# Shaping a nanobody against Cse2/CasB

The target is Cse2/CasB, a type I-E CRISPR-associated protein from Oceanidesulfovibrio, and the binder is a 123-residue nanobody.

Target sequence, possibly one domain of the protein: MSNFGQYQNDTDFWEAVTEWRKRLDNDRGQRAELRRARTPVEIICSPAYQRGFVAHMAIKGFPLNADDIKRLAPAAGLLAHVNVFSGKSHFARQLAASNKGSQEVRDLRFKKLMAIEDTDELYLMLMRLIRYLDGSAHVKSLVRGVFWWNENTKRDWALNYYTA

Starting nanobody: QVQLVETGGGLVQAGGSLRLSCAASGSTSDLGFMGWFRQAPGKEREFVATINWDRGRTYYADSVKGRFTISRDNGKNMVYLQMHSLKPEDTAIYYCAAERKGDYSSPTPVDYWGQGTQVTVSS

Predicted starting complex, target first:
């Protein structure tokens, strides 16, 4: 149904995503528009997303179909909040390795994240977590997680969190 | 700086063929993609075809799939658009476009444009 299932195994796809995000640093208007969005629908309806991210990916050889456009919108919105592309650690491992606050507080926050089922709630929670990490995020695990927020993903994130 | 020069445009009858060429010169060491866009009178510039410089991956607009073929010669810094089964709807100014990898100062992946070459397809 979506093309993302195949694309996410292609190194060129991830290069295109990070290149888009880097170019966004040189368009403060588009970045601000994406950063203001409070819901995935606001991202989908945004010119910065449709004429920016979606068009960029098509030009790079990764055209997005309707399903891809819908499900990558929250990822694009979240990436507008990322300043530093962590290259090593899965996003859940980044959350576990933070030395901010007590382990009890960190673990409670992670349990709250794992309990989320609503896409709008997930979007806002992940936005706050990116800020908590000072804008640092592992792009691949974040985008995959948002695209497929299901039990397999939650298991993968829990493994990464509790083995950090 | 990179300069892009298109050649090969002209007048052709419907069903005919043309081959466009684009020569890239200047600081061409880190091209990301090259490709073709076109603009018909009164319309916005639209994507036609692109080729990734390093890996040769191609992508085509639906309107030209099966009729147009993009190719490259990295040794000569050339990109070609072979057009077959031309239709009056293909009438446009065709622009060569290029990305410079590693330089993200532009908000879009097209960093350089050619001056364009006219393709006119008569019925």
């Amino acid at each position: 149904m979506s093309n993302f299932g195949q694309y996410q195994n292609d190194t060129d796809f991830w290069e295109a995503v990070t290149e888009w995000r880097k170019r966004l640093d040189n368009d403060r208007g588009q970045r601000a528009e994406l950063r203001r969005a409070r819901t995935p629908v606001e991202i989908i309806c945004s010119p910065a997303y449709q004429r920016g991210f979606v068009a960029h990916m098509a030009i790079k050889g990764f055209p997005l179909n309707a399903d891809d456009i819908k499900r990558l919108a929250p990822a694009a919105g979240l990436l507008a909040h990322v300043n530093v592309f962590s290259g090593k650690s899965h996003f859940a491992r980044q959350l576990a390795a933070s030395n901010k606050g007590s382990q009890e507080v960190r673990d409670l926050r992670f349990k709250k994240l794992m309990a989320i089922e609503d896409t709008d709630e997930l979007y806002l929670m992940l936005m706050r977590l990116i800020r908590y990490l000072d804008g640092s995020a592992h792009v691949k695990s974040l985008v995959r997680g948002v695209f497929w927020w299901n039990e397999n993903t939650k298991r993968d994130w829990a493994l990464n969190y509790y083995t950090a | 700086q990179v300069q892009l020069v298109e050649t090969g445009g002209g007048l052709v009858q419907a069903g005919g063929s043309l081959r466009l060429s684009c020569a890239a010169s200047g600081s061409t060491s880190d091209l990301g993609f090259m490709g073709w866009f076109r603009q018909a009178p009164g319309k916005e510039r639209e994507f036609v075809a692109t080729i990734n410089w390093d890996r040769g991956r191609t992508y085509y607009a639906d309107s030209v799939k099966g009729r147009f073929t993009i190719s490259r010669d990295n040794g000569k810094n050339m990109v070609y658009l072979q057009m077959h089964s031309l239709k009056p709807e293909d009438t446009a100014i065709y622009y060569c476009a290029a990305e410079r990898k590693g330089d993200y100062s532009s908000p879009t992946p097209v960093d350089y444009w050619g001056q364009g070459t006219q393709v006119t397809v008569s019925s």

The target site spans helical residues from Thr11 to Asn26 and His56 to Lys60, plus loop residues including Asp10, Gly61 and Phe62. Substitutions are always in the nanobody, whose binding loops are CDR1, CDR2 and CDR3; numbering is sequential along each chain. All structures and binding outcomes here are computed, not measured.

## Across the binding loops

Problem: The starting nanobody has no reliable pose, so its contacts are unknown. How does changing aspartate 103 to tryptophan, tyrosine 104 to glutamine and proline 109 to glutamine, all in CDR3, affect the favourability of binding?

Solution: Predicted favourability goes down. No dependable pose emerges to explain why, and the start remains the parent sequence.

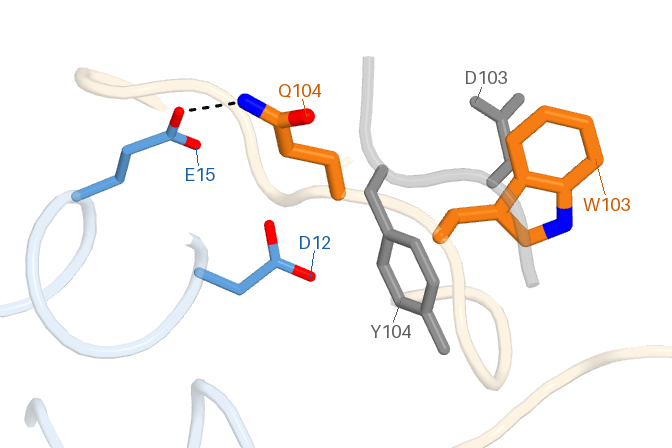
Tyrosine 104 to glutamine and aspartate 103 to tryptophan, old side chains gray and new orange, with target Asp12 and Glu15 in blue. In every panel, a dashed line is a polar contact in that particular model; the text counts only contacts that most of the models share.

Problem: Imagine changing glycine 32 to lysine in CDR1, with threonine 50 to asparagine and arginine 57 to aspartate in CDR2. How does affinity compare?

Solution: Predicted affinity is higher, and this becomes the parent sequence. Lys32 forms salt bridges with target Glu15 and Glu19, while Asn50 grazes target Ile59 and Lys60. The charge pairing may outweigh repulsion between the new Asp57 and target Asp12.

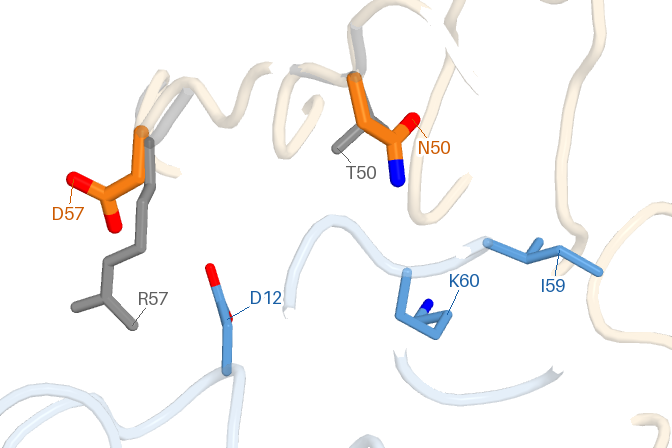
Arginine 57 to aspartate and threonine 50 to asparagine, with target Asp12, Ile59 and Lys60.

## Around target Asp12 and Arg23

Problem: Binder Tyr59 hydrogen-bonds to target Asp10 and Asp12 and rests against both, plus Gly61 and Phe62. Binder Tyr104 lies against target Glu19, Lys22 and Arg23. Does changing aspartate 57 to asparagine, tyrosine 59 to phenylalanine and tyrosine 104 to histidine make a stronger or weaker binder?

Solution: A much weaker one is predicted, with no reliable pose. Losing Tyr59's hydroxyl or Tyr104's larger ring may cost more than relieving repulsion gains.

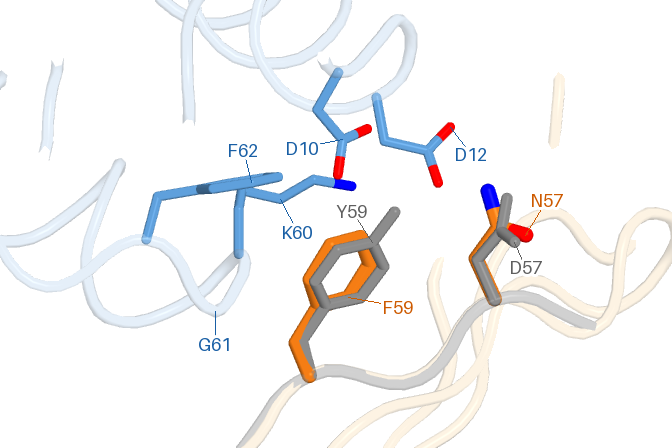
Tyrosine 59 to phenylalanine and aspartate 57 to asparagine, with target Asp10, Asp12 and Phe62.

Problem: Binder Asn52 hydrogen-bonds to target Asp12. Target Arg23 brushes binder Pro107 and shares a backbone hydrogen bond with binder Thr108. With asparagine 52 to tyrosine, proline 107 to leucine and threonine 108 to asparagine, does the design bind less well?

Solution: Yes, far less well in the prediction. The pose turns uncertain, and no single substitution can be blamed.

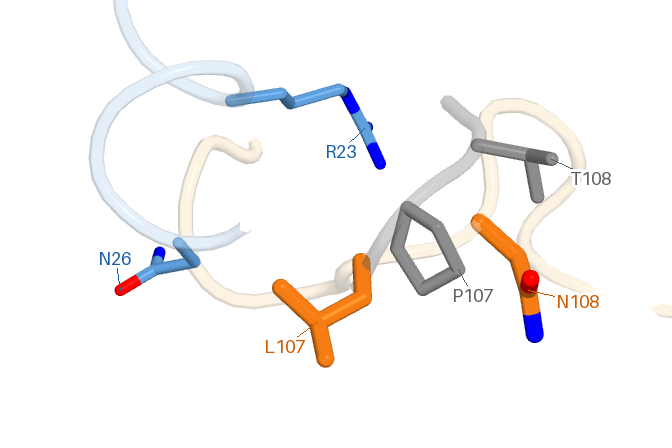
Proline 107 to leucine and threonine 108 to asparagine, with target Arg23 and Asn26.

Problem: Binder Arg55 forms salt bridges with target Asp12 and Glu15, and binder Ser106 shares a backbone hydrogen bond with target Arg23. Does changing arginine 55 to leucine, tyrosine 59 to phenylalanine and serine 106 to arginine help or harm?

Solution: It greatly harms predicted binding, leaving no clear pose. Removing a positive charge and a hydroxyl plausibly deprives the acidic patch of partners.

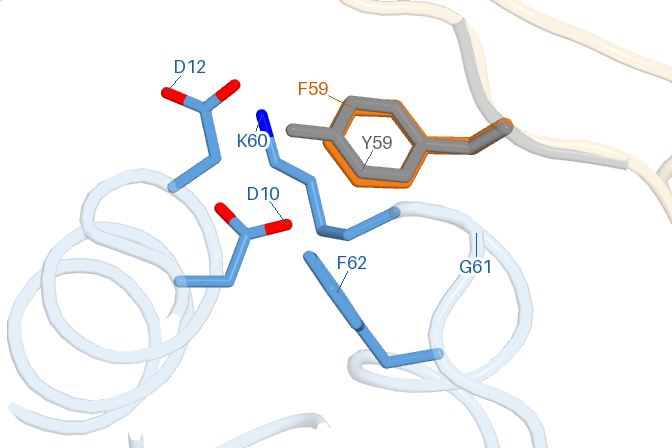
Tyrosine 59 to phenylalanine, with target Asp10, Asp12 and Phe62.

Problem: Binder Pro109 nestles against target His56, Ile59 and Lys60. Does changing aspartate 57 to glutamate, tyrosine 59 to histidine and proline 109 to valine hurt the grip?

Solution: Yes, modelled binding weakens sharply and placement becomes unreliable. Glutamate keeps the negative charge, while histidine and valine may fit less snugly than the rings they replace.

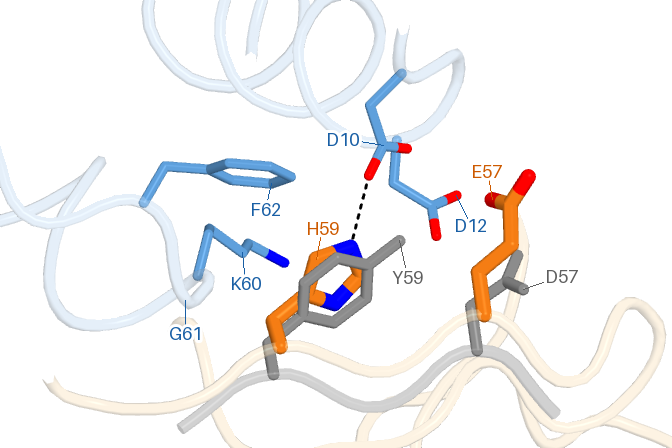
Tyrosine 59 to histidine and aspartate 57 to glutamate, with target Asp10, Asp12 and Phe62.

Problem: How does favourability respond to asparagine 52 to arginine and serine 106 to glutamine, at positions bonded to target Asp12 and Arg23 respectively?

Solution: Computed favourability drops steeply. Arginine might seem suited to a nearby aspartate, and without a trustworthy pose the loss stays unexplained.

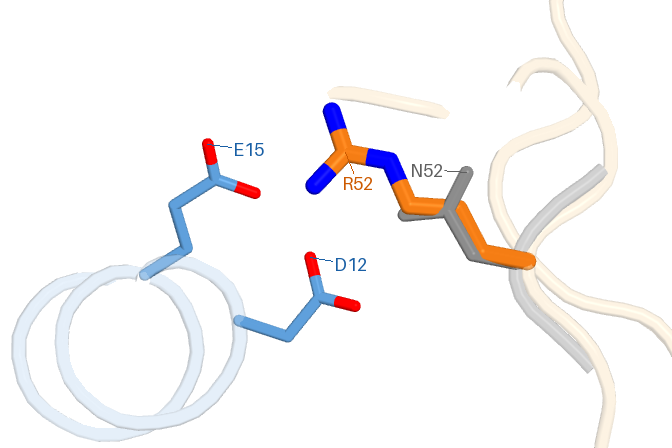
Asparagine 52 to arginine, with target Asp12 and Glu15.

Problem: Binder Asp30 has no lasting target contact. Imagine changing aspartate 30 to asparagine and, beside target Asp12, asparagine 52 to tyrosine. How does affinity compare?

Solution: Predicted affinity is far higher, giving a new parent sequence. Tyr52 lies against target Asp12 and Lys60, and both it and binder Asn50 hydrogen-bond to that lysine's backbone. Binder Arg55 gains contact with target Thr11, while binder Phe47 leaves target Ile59. Tyrosine's reach and broad ring probably drive the gain, though it is not tested alone.

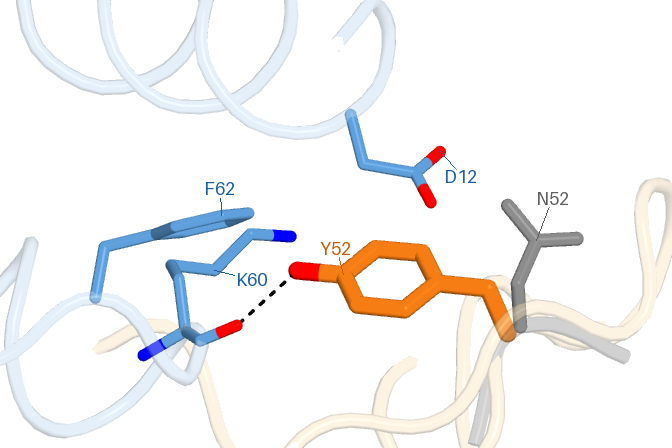
Asparagine 52 to tyrosine, with target Asp12, Lys60 and Phe62.

Problem: Does changing just proline 107 to leucine and threonine 108 to asparagine, both beside target Arg23, make this parent sequence stronger or weaker?

Solution: Much weaker, by prediction, with no settled pose. The pair may therefore explain the earlier loss alongside Tyr52, perhaps by disturbing CDR3's shape.

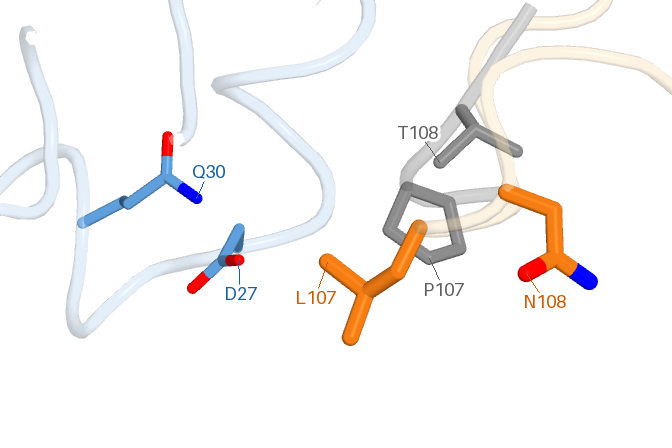
Proline 107 to leucine and threonine 108 to asparagine, with target Asp27 and Gln30.

## Target Lys60 and the acidic helix

Problem: Binder Tyr52 and Tyr59 both touch target Asp12 and the stretch from Lys60 to Phe62. With tyrosine 52 to leucine and tyrosine 59 to lysine, does the design bind less well?

Solution: Yes, predicted binding is far poorer and the pose uncertain. A positive charge apparently cannot make up for two rings and their hydrogen bonds.

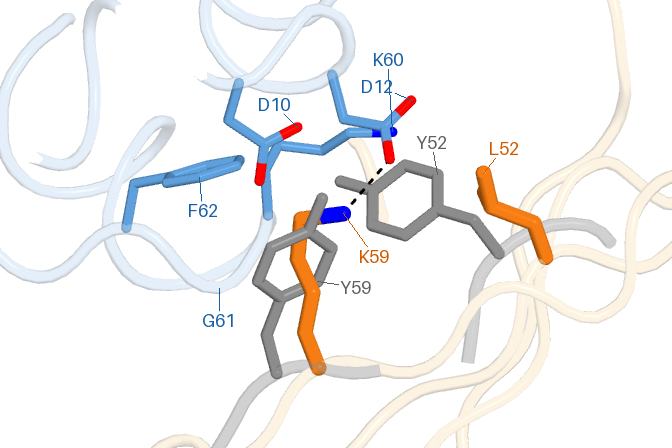
Tyrosine 59 to lysine and tyrosine 52 to leucine, with target Asp10, Asp12 and Lys60.

Problem: Binder Lys32 pairs with target Glu15 and Glu19, and binder Phe33 leans on target Lys60. Does changing lysine 32 to aspartate, phenylalanine 33 to methionine and threonine 108 to glutamate help or harm?

Solution: It severely harms modelled binding, and no dependable pose remains. Placing an acid opposite two glutamates is a likely contributor.

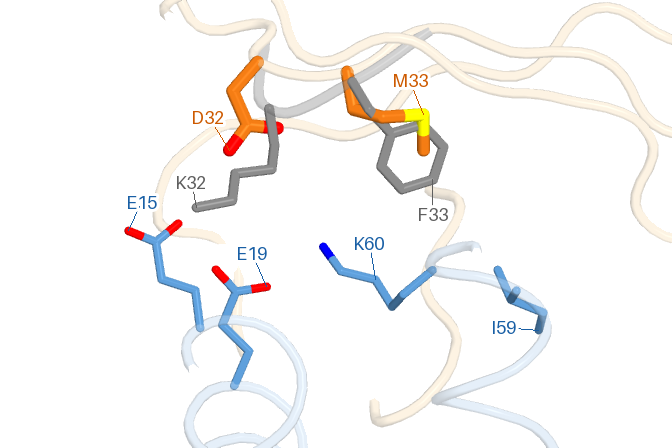
Lysine 32 to aspartate and phenylalanine 33 to methionine, with target Glu15, Glu19 and Lys60.

Problem: Binder Asp57 still faces target Asp12, binder Thr108 bonds to target Arg23, and binder Asp111 has no steady target partner. Does changing aspartate 57 to serine, threonine 108 to asparagine and aspartate 111 to asparagine hurt the grip?

Solution: No, predicted binding improves, and this becomes the parent sequence. Ser57 hydrogen-bonds to target Asp12, plausibly turning repulsion into attraction. Asn108 only skims target Arg23 and Ile59 yet is tolerated, casting suspicion on Leu107 in the earlier losses.

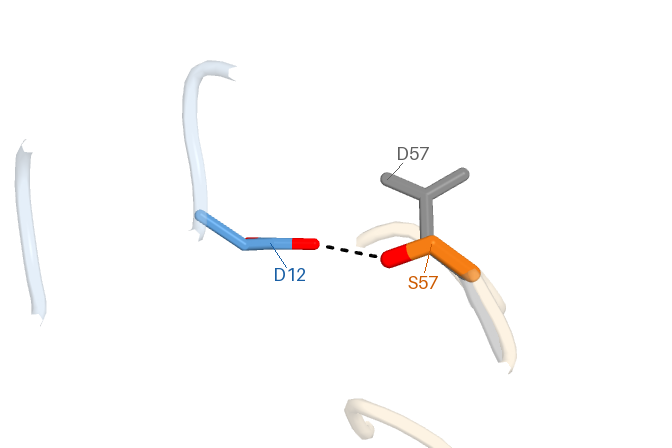
Aspartate 57 to serine, with target Asp12.

## From target Arg23 to Ile59

Problem: Binder Tyr52 bonds to target Lys60's backbone, and binder Pro109 now touches target Arg23, His56, Ile59 and Lys60. How does favourability respond to tyrosine 52 to asparagine and proline 109 to glycine?

Solution: Predicted favourability falls sharply, with no reliable pose. Both substitutions remove packing surface, and glycine may loosen CDR3.

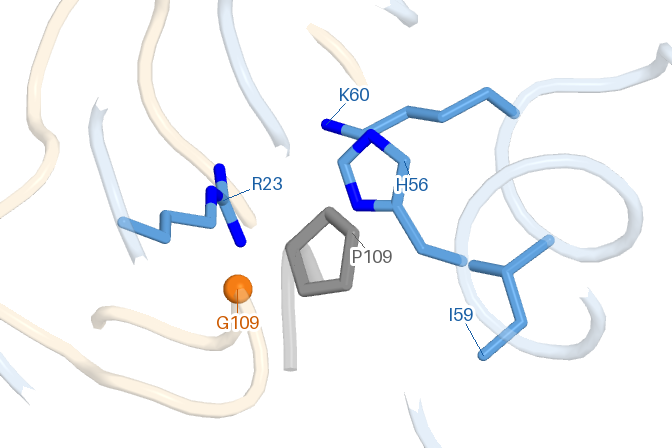
Proline 109 to glycine, with target Arg23, His56, Ile59 and Lys60.

Problem: Imagine changing phenylalanine 33 to threonine, tyrosine 59 to tryptophan and proline 109 to glycine, all touching the target between His56 and Phe62. How does affinity compare?

Solution: Expected affinity is far lower, and placement is unclear. Threonine and glycine may leave gaps, while bulkier tryptophan lacks tyrosine's hydroxyl.

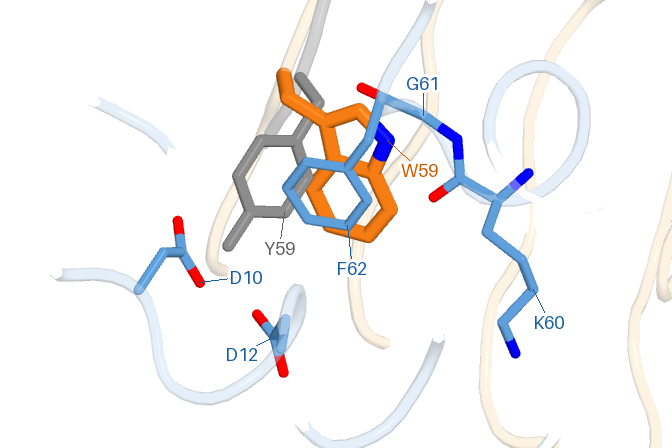
Tyrosine 59 to tryptophan, with target Asp10, Asp12 and Phe62.

Problem: Binder Ser57 bonds to target Asp12, and binder Tyr104 covers target Glu19, Lys22 and Arg23. Does changing serine 57 to threonine and tyrosine 104 to aspartate make a stronger or weaker binder?

Solution: A far weaker one is predicted, without a clear pose. Threonine keeps a hydroxyl, so the likelier cause is trading a ring for an acid near target Glu19.

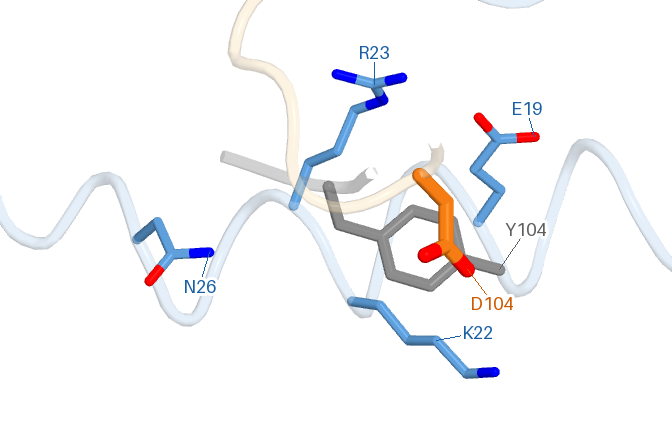
Tyrosine 104 to aspartate, with target Glu19, Lys22, Arg23 and Asn26.

Problem: Binder Asn50 and Ser106 bond to target Lys60 and Arg23 respectively, and binder Val110 grazes target Ile59. With asparagine 50 to leucine, serine 106 to leucine and valine 110 to isoleucine, does the design bind less well?

Solution: Yes, much less well as modelled. Leu106 keeps the backbone bond and Ile110 presses against target Ile59, but Leu50 touches target Lys60 without hydrogen-bonding. Binder Lys32 loses target Glu15 and sits near the like-charged Lys60, while binder Glu99 and Pro109 lose some packing. These losses seem to outweigh the added hydrophobic contact.

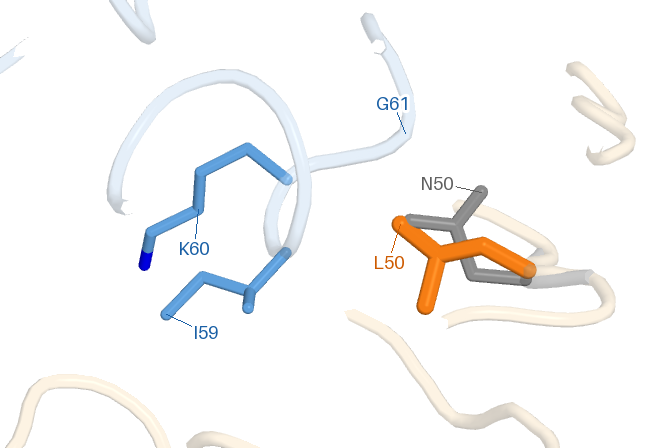
Asparagine 50 to leucine, with target Ile59, Lys60 and Gly61.

## The whole interface

The best design is the last parent sequence, carrying Asn30, Lys32, Asn50, Tyr52, Ser57, Asn108 and Asn111. It has a confidently modelled interface and far better predicted binding than the start.

Final nanobody: QVQLVETGGGLVQAGGSLRLSCAASGSTSNLKFMGWFRQAPGKEREFVANIYWDRGSTYYADSVKGRFTISRDNGKNMVYLQMHSLKPEDTAIYYCAAERKGDYSSPNPVNYWGQGTQVTVSS

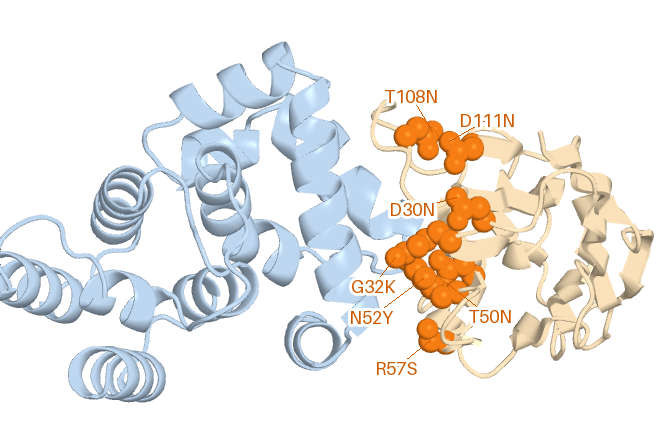
The final complex, target pale blue and binder pale orange, with side chains that differ from the start as orange spheres.

The predictions favor positive charges at binder positions 32 and 55, facing target Asp12, Glu15 and Glu19. They also favor neutral hydrogen-bonding side chains in CDR2: Asn50 and Tyr52 for target Lys60's backbone, and Ser57 and Tyr59 for target Asp12. Binder Phe33, Tyr104 and Pro109 supply packing rings, while framework Phe37 and Phe47 rest on target Ile59 and Gly61.

Because substitutions come in groups, these preferences are inferences. They argue against acids at binder positions 32, 57 and 104, against replacing the interface tyrosines or the prolines at 107 and 109, and against trading a hydrogen bond at position 50 for hydrophobic bulk.